Interviewer: A lone tyrosine stands out among the mostly polar residues of this helical site on prefoldin subunit 4 from Gamasina.

The target is: MTQTLSSDEVNITVEDQLQINQFARHNQNLQELEAAIKAKNEEVQKLQDAADELMLGEDEDQIPYKMGDVFIDLPSDEIQGRLDADKEELERQISEYKDQIAQLKARMTELKTTLYGKFGSNINLEA

The starting nanobody is: QVQLVESGGGLVQAGDSLRLACAASGITLSDYSVGWFRQAPGKEREYIARIRADVGLTYYADSVKGRYTISRDNAKNTAYLQMNSLKPEDTANYYCAAGKNRFSSLRAESYDYWGQGTQVTVSS

Predicted complex (target, then binder):
């Protein structure tokens, strides 16, 4: 997505151009963070599905569990603990990414106010 | 070749302020996330603050939030940690670290380069 100015009759300082570039950079980061959160939520769902399958299966002494490039047989309750820990870590990362999104949105709102106030309809900051 | 050098540590009294600097050479620091860590004697290393590469988004651990401020001066290739309202429990060796993670990880393993540390001692 590109942030653009109407040309020809608008004076643009170096500072103005830096602010426009900064808005575009924040918007790109926002989109990337949203995509990363979506991917992590999908991963959380896969872990939940695996945990649900484990609960529905018969109790087994040993169940294959992937560790890196190899499988290791583990008790069902130990695998459940590992799935829970992985899910908690993903949720922690999602929470930190949401904090970054909030910071970006605040900065973008401030830039919108400044740039629309200066240029009015001569600038388009909407994607 | 890549070097991070912390400075600004010292002995101060509770309630004082101190500013740590992390001067980088061999890398352009704005391309890296910069984290500050601390380690008190006998304790595990604690991740306390980060400024993200490029856009400079910040994170603070609860133990220091509201008292510490991380910043970066790209012209000097230096990151800073402003520490206000220091407490005796802030006594530790402070390390800066730089890493190229796409999105911040709050873990030491995400950092490629480390400084040697600077000691901060806060007396009561």
């Amino acid at each position: 997505m590109t942030q653009t100015l109407s040309s020809d009759e608008v004076n643009i300082t170096v500072e103005d151009q830096l602010q426009i570039n900064q808005f575009a950079r924040h918007n790109q980061n926002l989109q990337e963070l949203e995509a990363a959160i979506k991917a992590k939520n999908e991963e959380v769902q896969k872990l939940q599905d695996a945990a649900d399958e484990l609960m529905l299966g018969e109790d087994e002494d040993q169940i294959p569990y992937k560790m890196g490039d190899v499988f290791i047989d583990l008790p069902s309750d130990e695998i459940q603990g590992r799935l829970d820990a992985d899910k908690e870590e993903l949720e922690r990362q999602i929470s930190e990414y949401k904090d970054q999104i909030a910071q970006l949105k605040a900065r973008m709102t401030e830039l919108k106010t400044t740039l629309y106030g200066k240029f009015g309809s001569n600038i388009n900051l909407e994607a | 070749q890549v070097q991070l050098v912390e400075s600004g540590g010292g002995l101060v009294q509770a309630g004082d302020s101190l500013r740590l600097a992390c001067a980088a050479s061999g890398i352009t620091l704005s391309d890296y996330s910069v984290g500050w860590f601390r380690q008190a004697p006998g304790k595990e290393r604690e991740y306390i603050a980060r400024i993200r590469a490029d856009v400079g988004l910040t994170y603070y651990a609860d133990s220091v939030k509201g008292r510490y401020t991380i910043s970066r001066d790209n012209a000097k290739n230096t990151a800073y940690l402003q520490m206000n309202s220091l407490k005796p429990e802030d006594t530790a060796n402070y390390y800066c670290a730089a890493g190229k993670n796409r999105f911040s990880s709050l873990r030491a393993e995400s950092y490629d380069y480390w400084g040697q540390g600077t000691q901060v001692t806060v007396s009561s």

How does it sit on the site?

Designer: All structures and outcomes here are computed, and no experiment supports them. Numbering runs sequentially along each chain, without an antibody scheme. The binder's CDR2 loop reaches from target Arg25 and Asn29 across to Glu96 and Arg107. In CDR3, Phe103 rests against that tyrosine, Tyr97, and target Leu33.

Interviewer: What happens with binder Val55 to Lys, in CDR2?

Designer: The calculation disfavors it. Valine nestles against target Arg25, His26 and Asn29, with a backbone hydrogen bond to target Arg107. The lysine design has no reliable pose, though a positive charge near two arginines is a plausible problem.

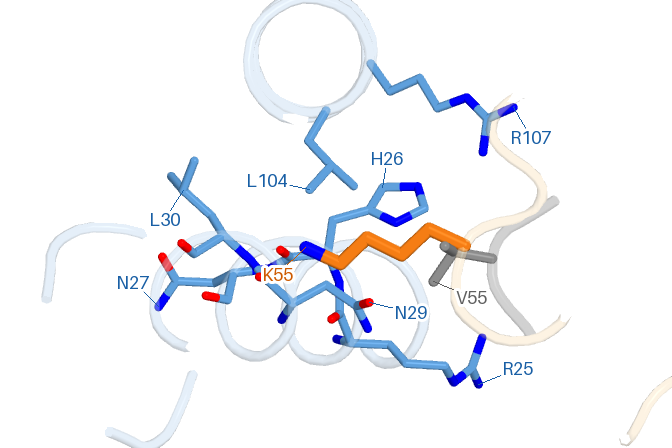
Val55 to Lys, overlaid on the earlier pose near target Arg25, His26 and Arg107, with the old side chain gray, the new one orange and target residues blue. Only one of the repeated predictions is pictured each time, with dashes for its possible hydrogen bonds; only those that persist from model to model count as bonds in the text.

Interviewer: And its neighbor, Gly56 to Ala?

Designer: That is a predicted loss. Glycine's backbone hydrogen-bonds to target Arg107, and the alanine design cannot be placed with confidence. The loop may need a shape that glycine adopts more easily.

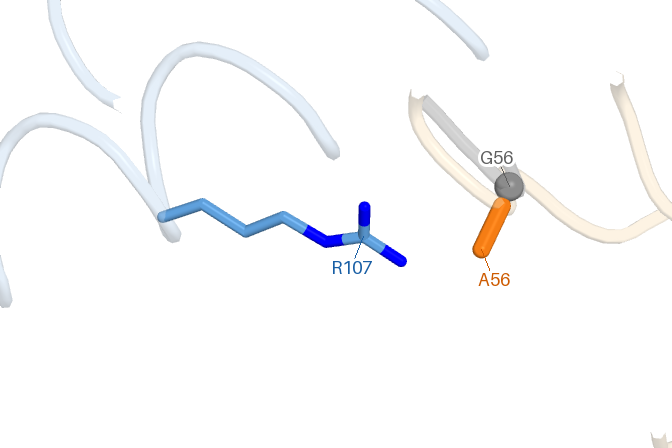
Gly56 to Ala beside target Arg107.

Interviewer: What about Arg52 to Leu, in the same loop?

Designer: It is expected to be a far weaker binder. Arginine hydrogen-bonds to target Asn29 and Gln100, which a leucine side chain cannot do. With no trustworthy pose, I can only infer that these amides need a polar partner.

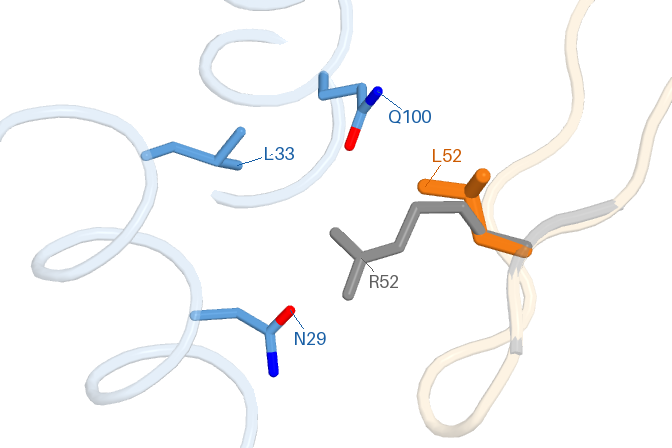
Arg52 to Leu, overlaid on the earlier pose near target Asn29, Leu33 and Gln100.

Interviewer: Suppose Arg52 to Asn comes with Ser104 to Gln, in CDR3.

Designer: The pair is predicted to be beneficial, and this becomes the working design. Asn52 keeps the bond to target Gln100, while target Asn29 now bonds to binder Asp54 and meets Phe103. Ser104 only grazes target Glu96 and Gln100, and Gln104 has no lasting contact. The shorter residue at 52 may let its neighbors settle in, but this design cannot separate the mutations.

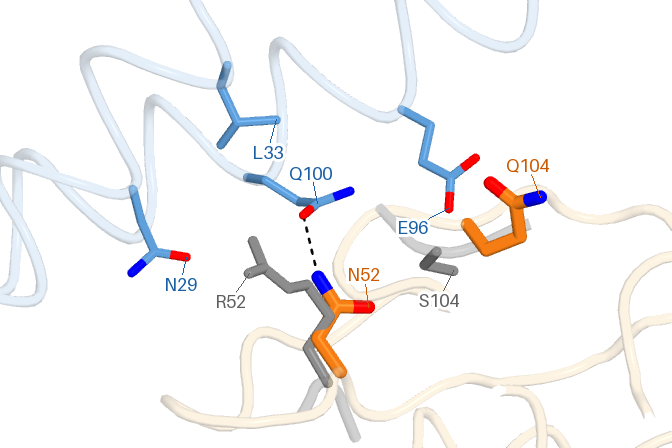
Arg52 to Asn and Ser104 to Gln, with target Asn29, Glu96 and Gln100.

Interviewer: From there, how does Gly56 to Asp fare?

Designer: It is predicted to be harmful. The backbone bond to target Arg107 survives, but aspartate forms no salt bridge with it. Binder Arg102 even gains a bond to target Asn29, so the contacts don't explain the loss. As with alanine, backbone geometry may matter.

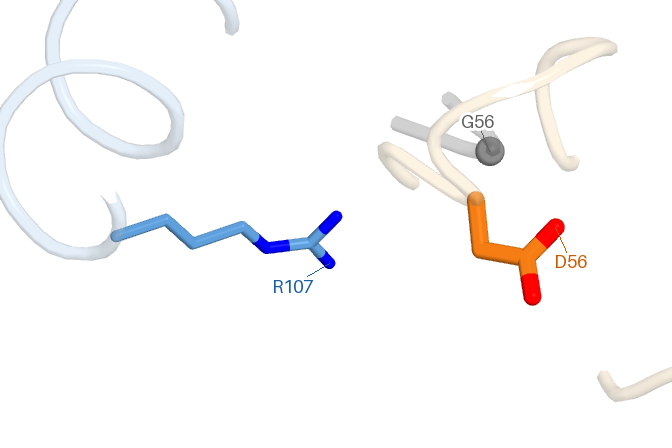
Gly56 to Asp next to target Arg107.

Interviewer: What of Leu57 to Phe with Thr58 to Arg, both in CDR2?

Designer: They bring a large predicted loss. Leu57 lies against target Gln100, Gln103 and Leu104, and Thr58 hydrogen-bonds to Gln103. No dependable pose emerges afterward. The extra bulk may not fit against the helix, though either mutation could be responsible.

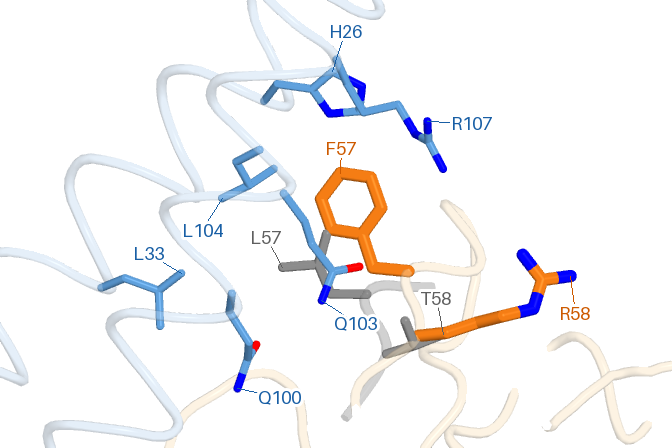
Leu57 to Phe and Thr58 to Arg, near target Gln100, Gln103 and Leu104.

Interviewer: And in CDR3, Arg102 to Lys with Leu106 to Gly?

Designer: This is expected to be a stronger binder, and both mutations join the working design. Lysine preserves the salt bridge to target Glu32 and adds a hydrogen bond to Asn29. Where leucine leans on target Glu96, glycine bonds to it through the backbone, and binder Gln104 gains a backbone bond to target Gln100. The loop may lie closer to the helix, but the credit belongs to the pair.

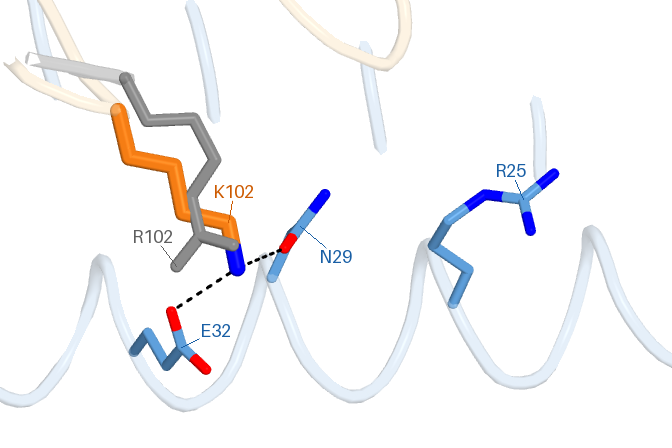
Arg102 to Lys, with target Arg25, Asn29 and Glu32.

Interviewer: What does Gly106 to Lys do?

Designer: It is predicted to be deleterious. Lysine rests against target Glu96 without a salt bridge, and the backbone bond there disappears. So do the bonds from binder Lys102 to target Asn29 and binder Gln104 to target Gln100. That suggests a long side chain here, whether leucine or lysine, changes how the whole loop sits.

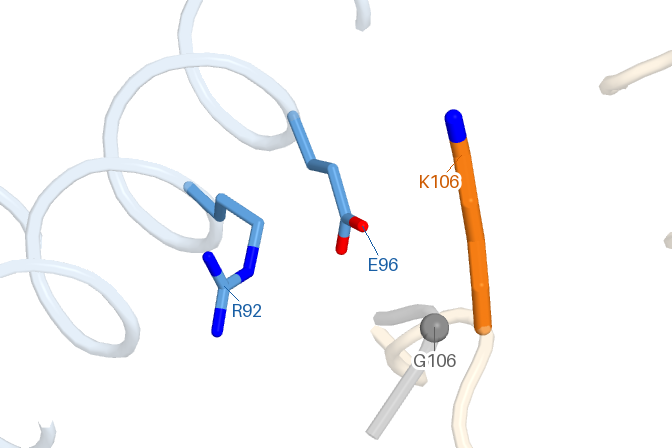
Gly106 to Lys near target Arg92 and Glu96.

Interviewer: How about Asn52 to Arg, restoring the starting residue?

Designer: The calculation disfavors the reversal. Arginine bonds to target Asn29 as well as Gln100, and binder Tyr47 and Tyr59 pick up contacts. However, binder Lys102 and Phe103 lose Asn29, and Gln104 loses its bond to Gln100. This supports a benefit from asparagine itself, perhaps because it leaves room for CDR3.

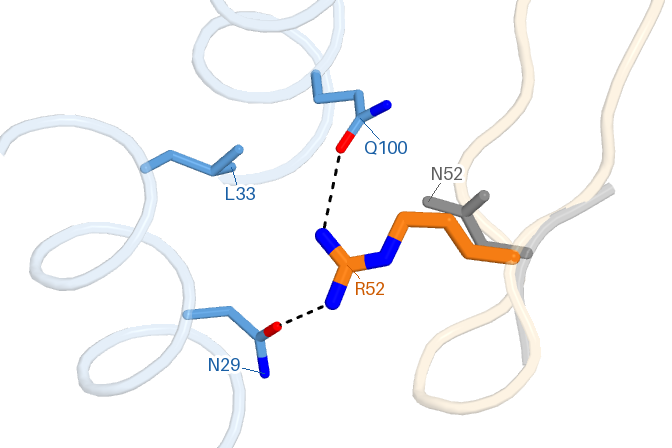
Asn52 to Arg, with target Asn29, Leu33 and Gln100.

Interviewer: And Ser105 to Thr, in CDR3?

Designer: That is a predicted gain, and the working design takes it on. Serine only brushes target Gln93 and Glu96, whereas threonine fits against both and against Tyr97. Its extra methyl group probably fills a small gap while the hydroxyl is retained.

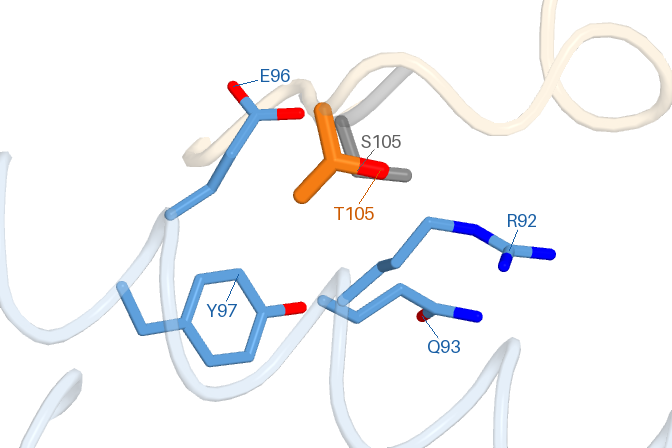
Ser105 to Thr beside target Gln93, Glu96 and Tyr97.

Interviewer: What follows from Asp54 to Thr with Leu57 to Phe, in CDR2?

Designer: The calculation strongly disfavors them. Aspartate's salt bridge to target Arg25 goes, and neutral threonine finds no stable partner. Phenylalanine keeps leucine's contacts with target Gln103 and Leu104 but loses Gln100. Both designs containing Phe57 fare badly, yet neither isolates it.

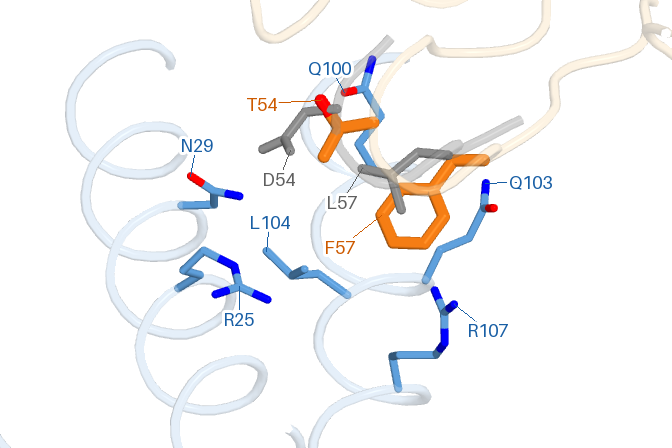
Asp54 to Thr and Leu57 to Phe, with target Arg25, Gln100, Gln103 and Leu104.

Interviewer: What about the binder's own Arg107 to Ser, in CDR3?

Designer: It is predicted to be neutral, so the working design keeps arginine. Packing against target Glu89 and Gln93 gives way to hydrogen bonds with the same residues, and binder Asp54 gains a bond to target Asn29. The exchange appears roughly even.

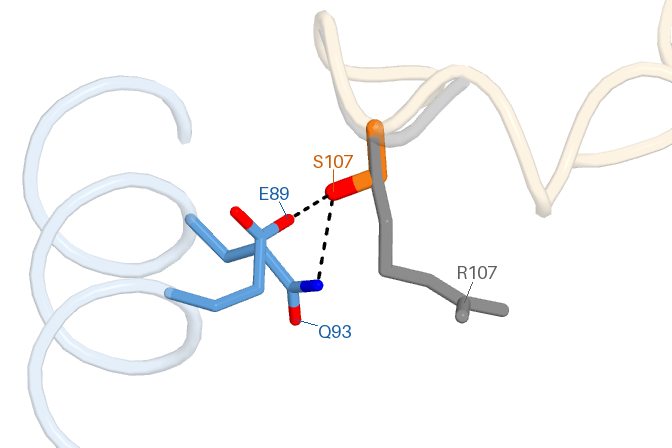
Binder Arg107 to Ser near target Glu89 and Gln93.

Interviewer: Take Arg50 to Lys, in CDR2, together with Thr105 to Tyr.

Designer: That design is expected to be a weaker binder. Arg50 forms a salt bridge with target Glu96, but lysine, despite its matching charge, merely skims Gln100. Tyrosine keeps threonine's partners, and binder Phe103 adds a backbone bond to target Tyr97. The missing bridge is a likely cause, though tyrosine's bulk cannot be excluded.

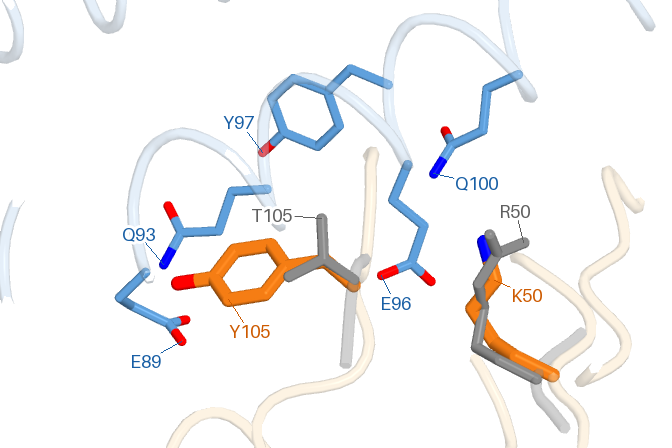
Arg50 to Lys and Thr105 to Tyr, with target Gln93, Glu96, Tyr97 and Gln100.

Interviewer: How do Gly56 to Phe and Gly106 to Ser fare together?

Designer: They are predicted to be harmful. Phenylalanine lies against target Arg107, which Gly56 hardly reaches in the working design. Serine keeps the backbone bond to target Glu96 and adds another hydrogen bond. But Glu96 loses its salt bridge to binder Arg50 and its contacts with framework Tyr47, so the new interactions may displace more valuable ones.

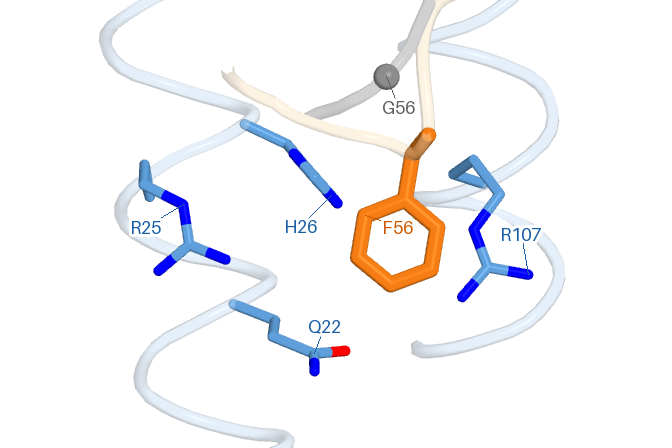
Gly56 to Phe near target Arg25, His26 and Arg107.

Interviewer: And Asn52 to Asp with Val55 to Asp?

Designer: The result is a predicted loss. Asp52 gives up the hydrogen bond to target Gln100. Asp55 keeps the backbone bond to target Arg107, which binder Leu57 now also touches, and trades valine's packing against His26 for a salt bridge to Arg25 and a bond to Asn29. Placing two more acids around binder Asp54 may cost more than those contacts return.

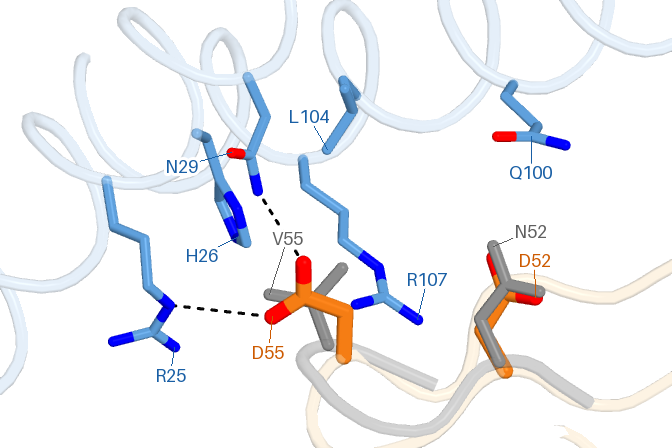
Asn52 to Asp and Val55 to Asp, with target Arg25, His26, Asn29 and Gln100.

Interviewer: Which design comes out best overall?

Designer: The one carrying Arg52 to Asn, Arg102 to Lys, Ser104 to Gln, Ser105 to Thr and Leu106 to Gly. It is expected to be a far stronger binder than the start, and its interface is modelled with confidence.

Its sequence is: QVQLVESGGGLVQAGDSLRLACAASGITLSDYSVGWFRQAPGKEREYIARINADVGLTYYADSVKGRYTISRDNAKNTAYLQMNSLKPEDTANYYCAAGKNKFQTGRAESYDYWGQGTQVTVSS

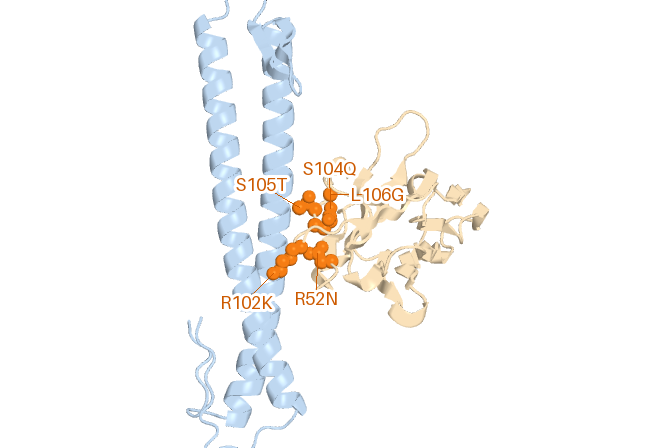
The whole final complex, with the target pale blue, the binder pale orange and side chains that differ from the start as orange spheres.

Interviewer: So what does this target want from a binder?

Designer: The predictions favor matched charges across the site: binder Asp54 with target Arg25, Lys102 with target Glu32, and Arg50 with target Glu96, supported by binder Tyr47. For packing, they favor Val55 on target His26, Leu57 on target Leu104, Phe103 on target Leu33 and Tyr97, and a compact Thr105 beside that tyrosine. Binder position 52 does best with a short, neutral amide facing target Gln100, and the backbones of Val55, Thr58, Gln104 and Gly106 supply further hydrogen bonds. Binder position 107 accepts arginine or serine.

They disfavor replacing the binder's glycines at 56 and 106, putting charge at 55, and using leucine or arginine at 52. Extra bulk at 57 and the loss of Arg50 or Asp54 also look costly, though only paired mutations speak to those. A new contact is often no predicted gain when it unsettles the ones around it.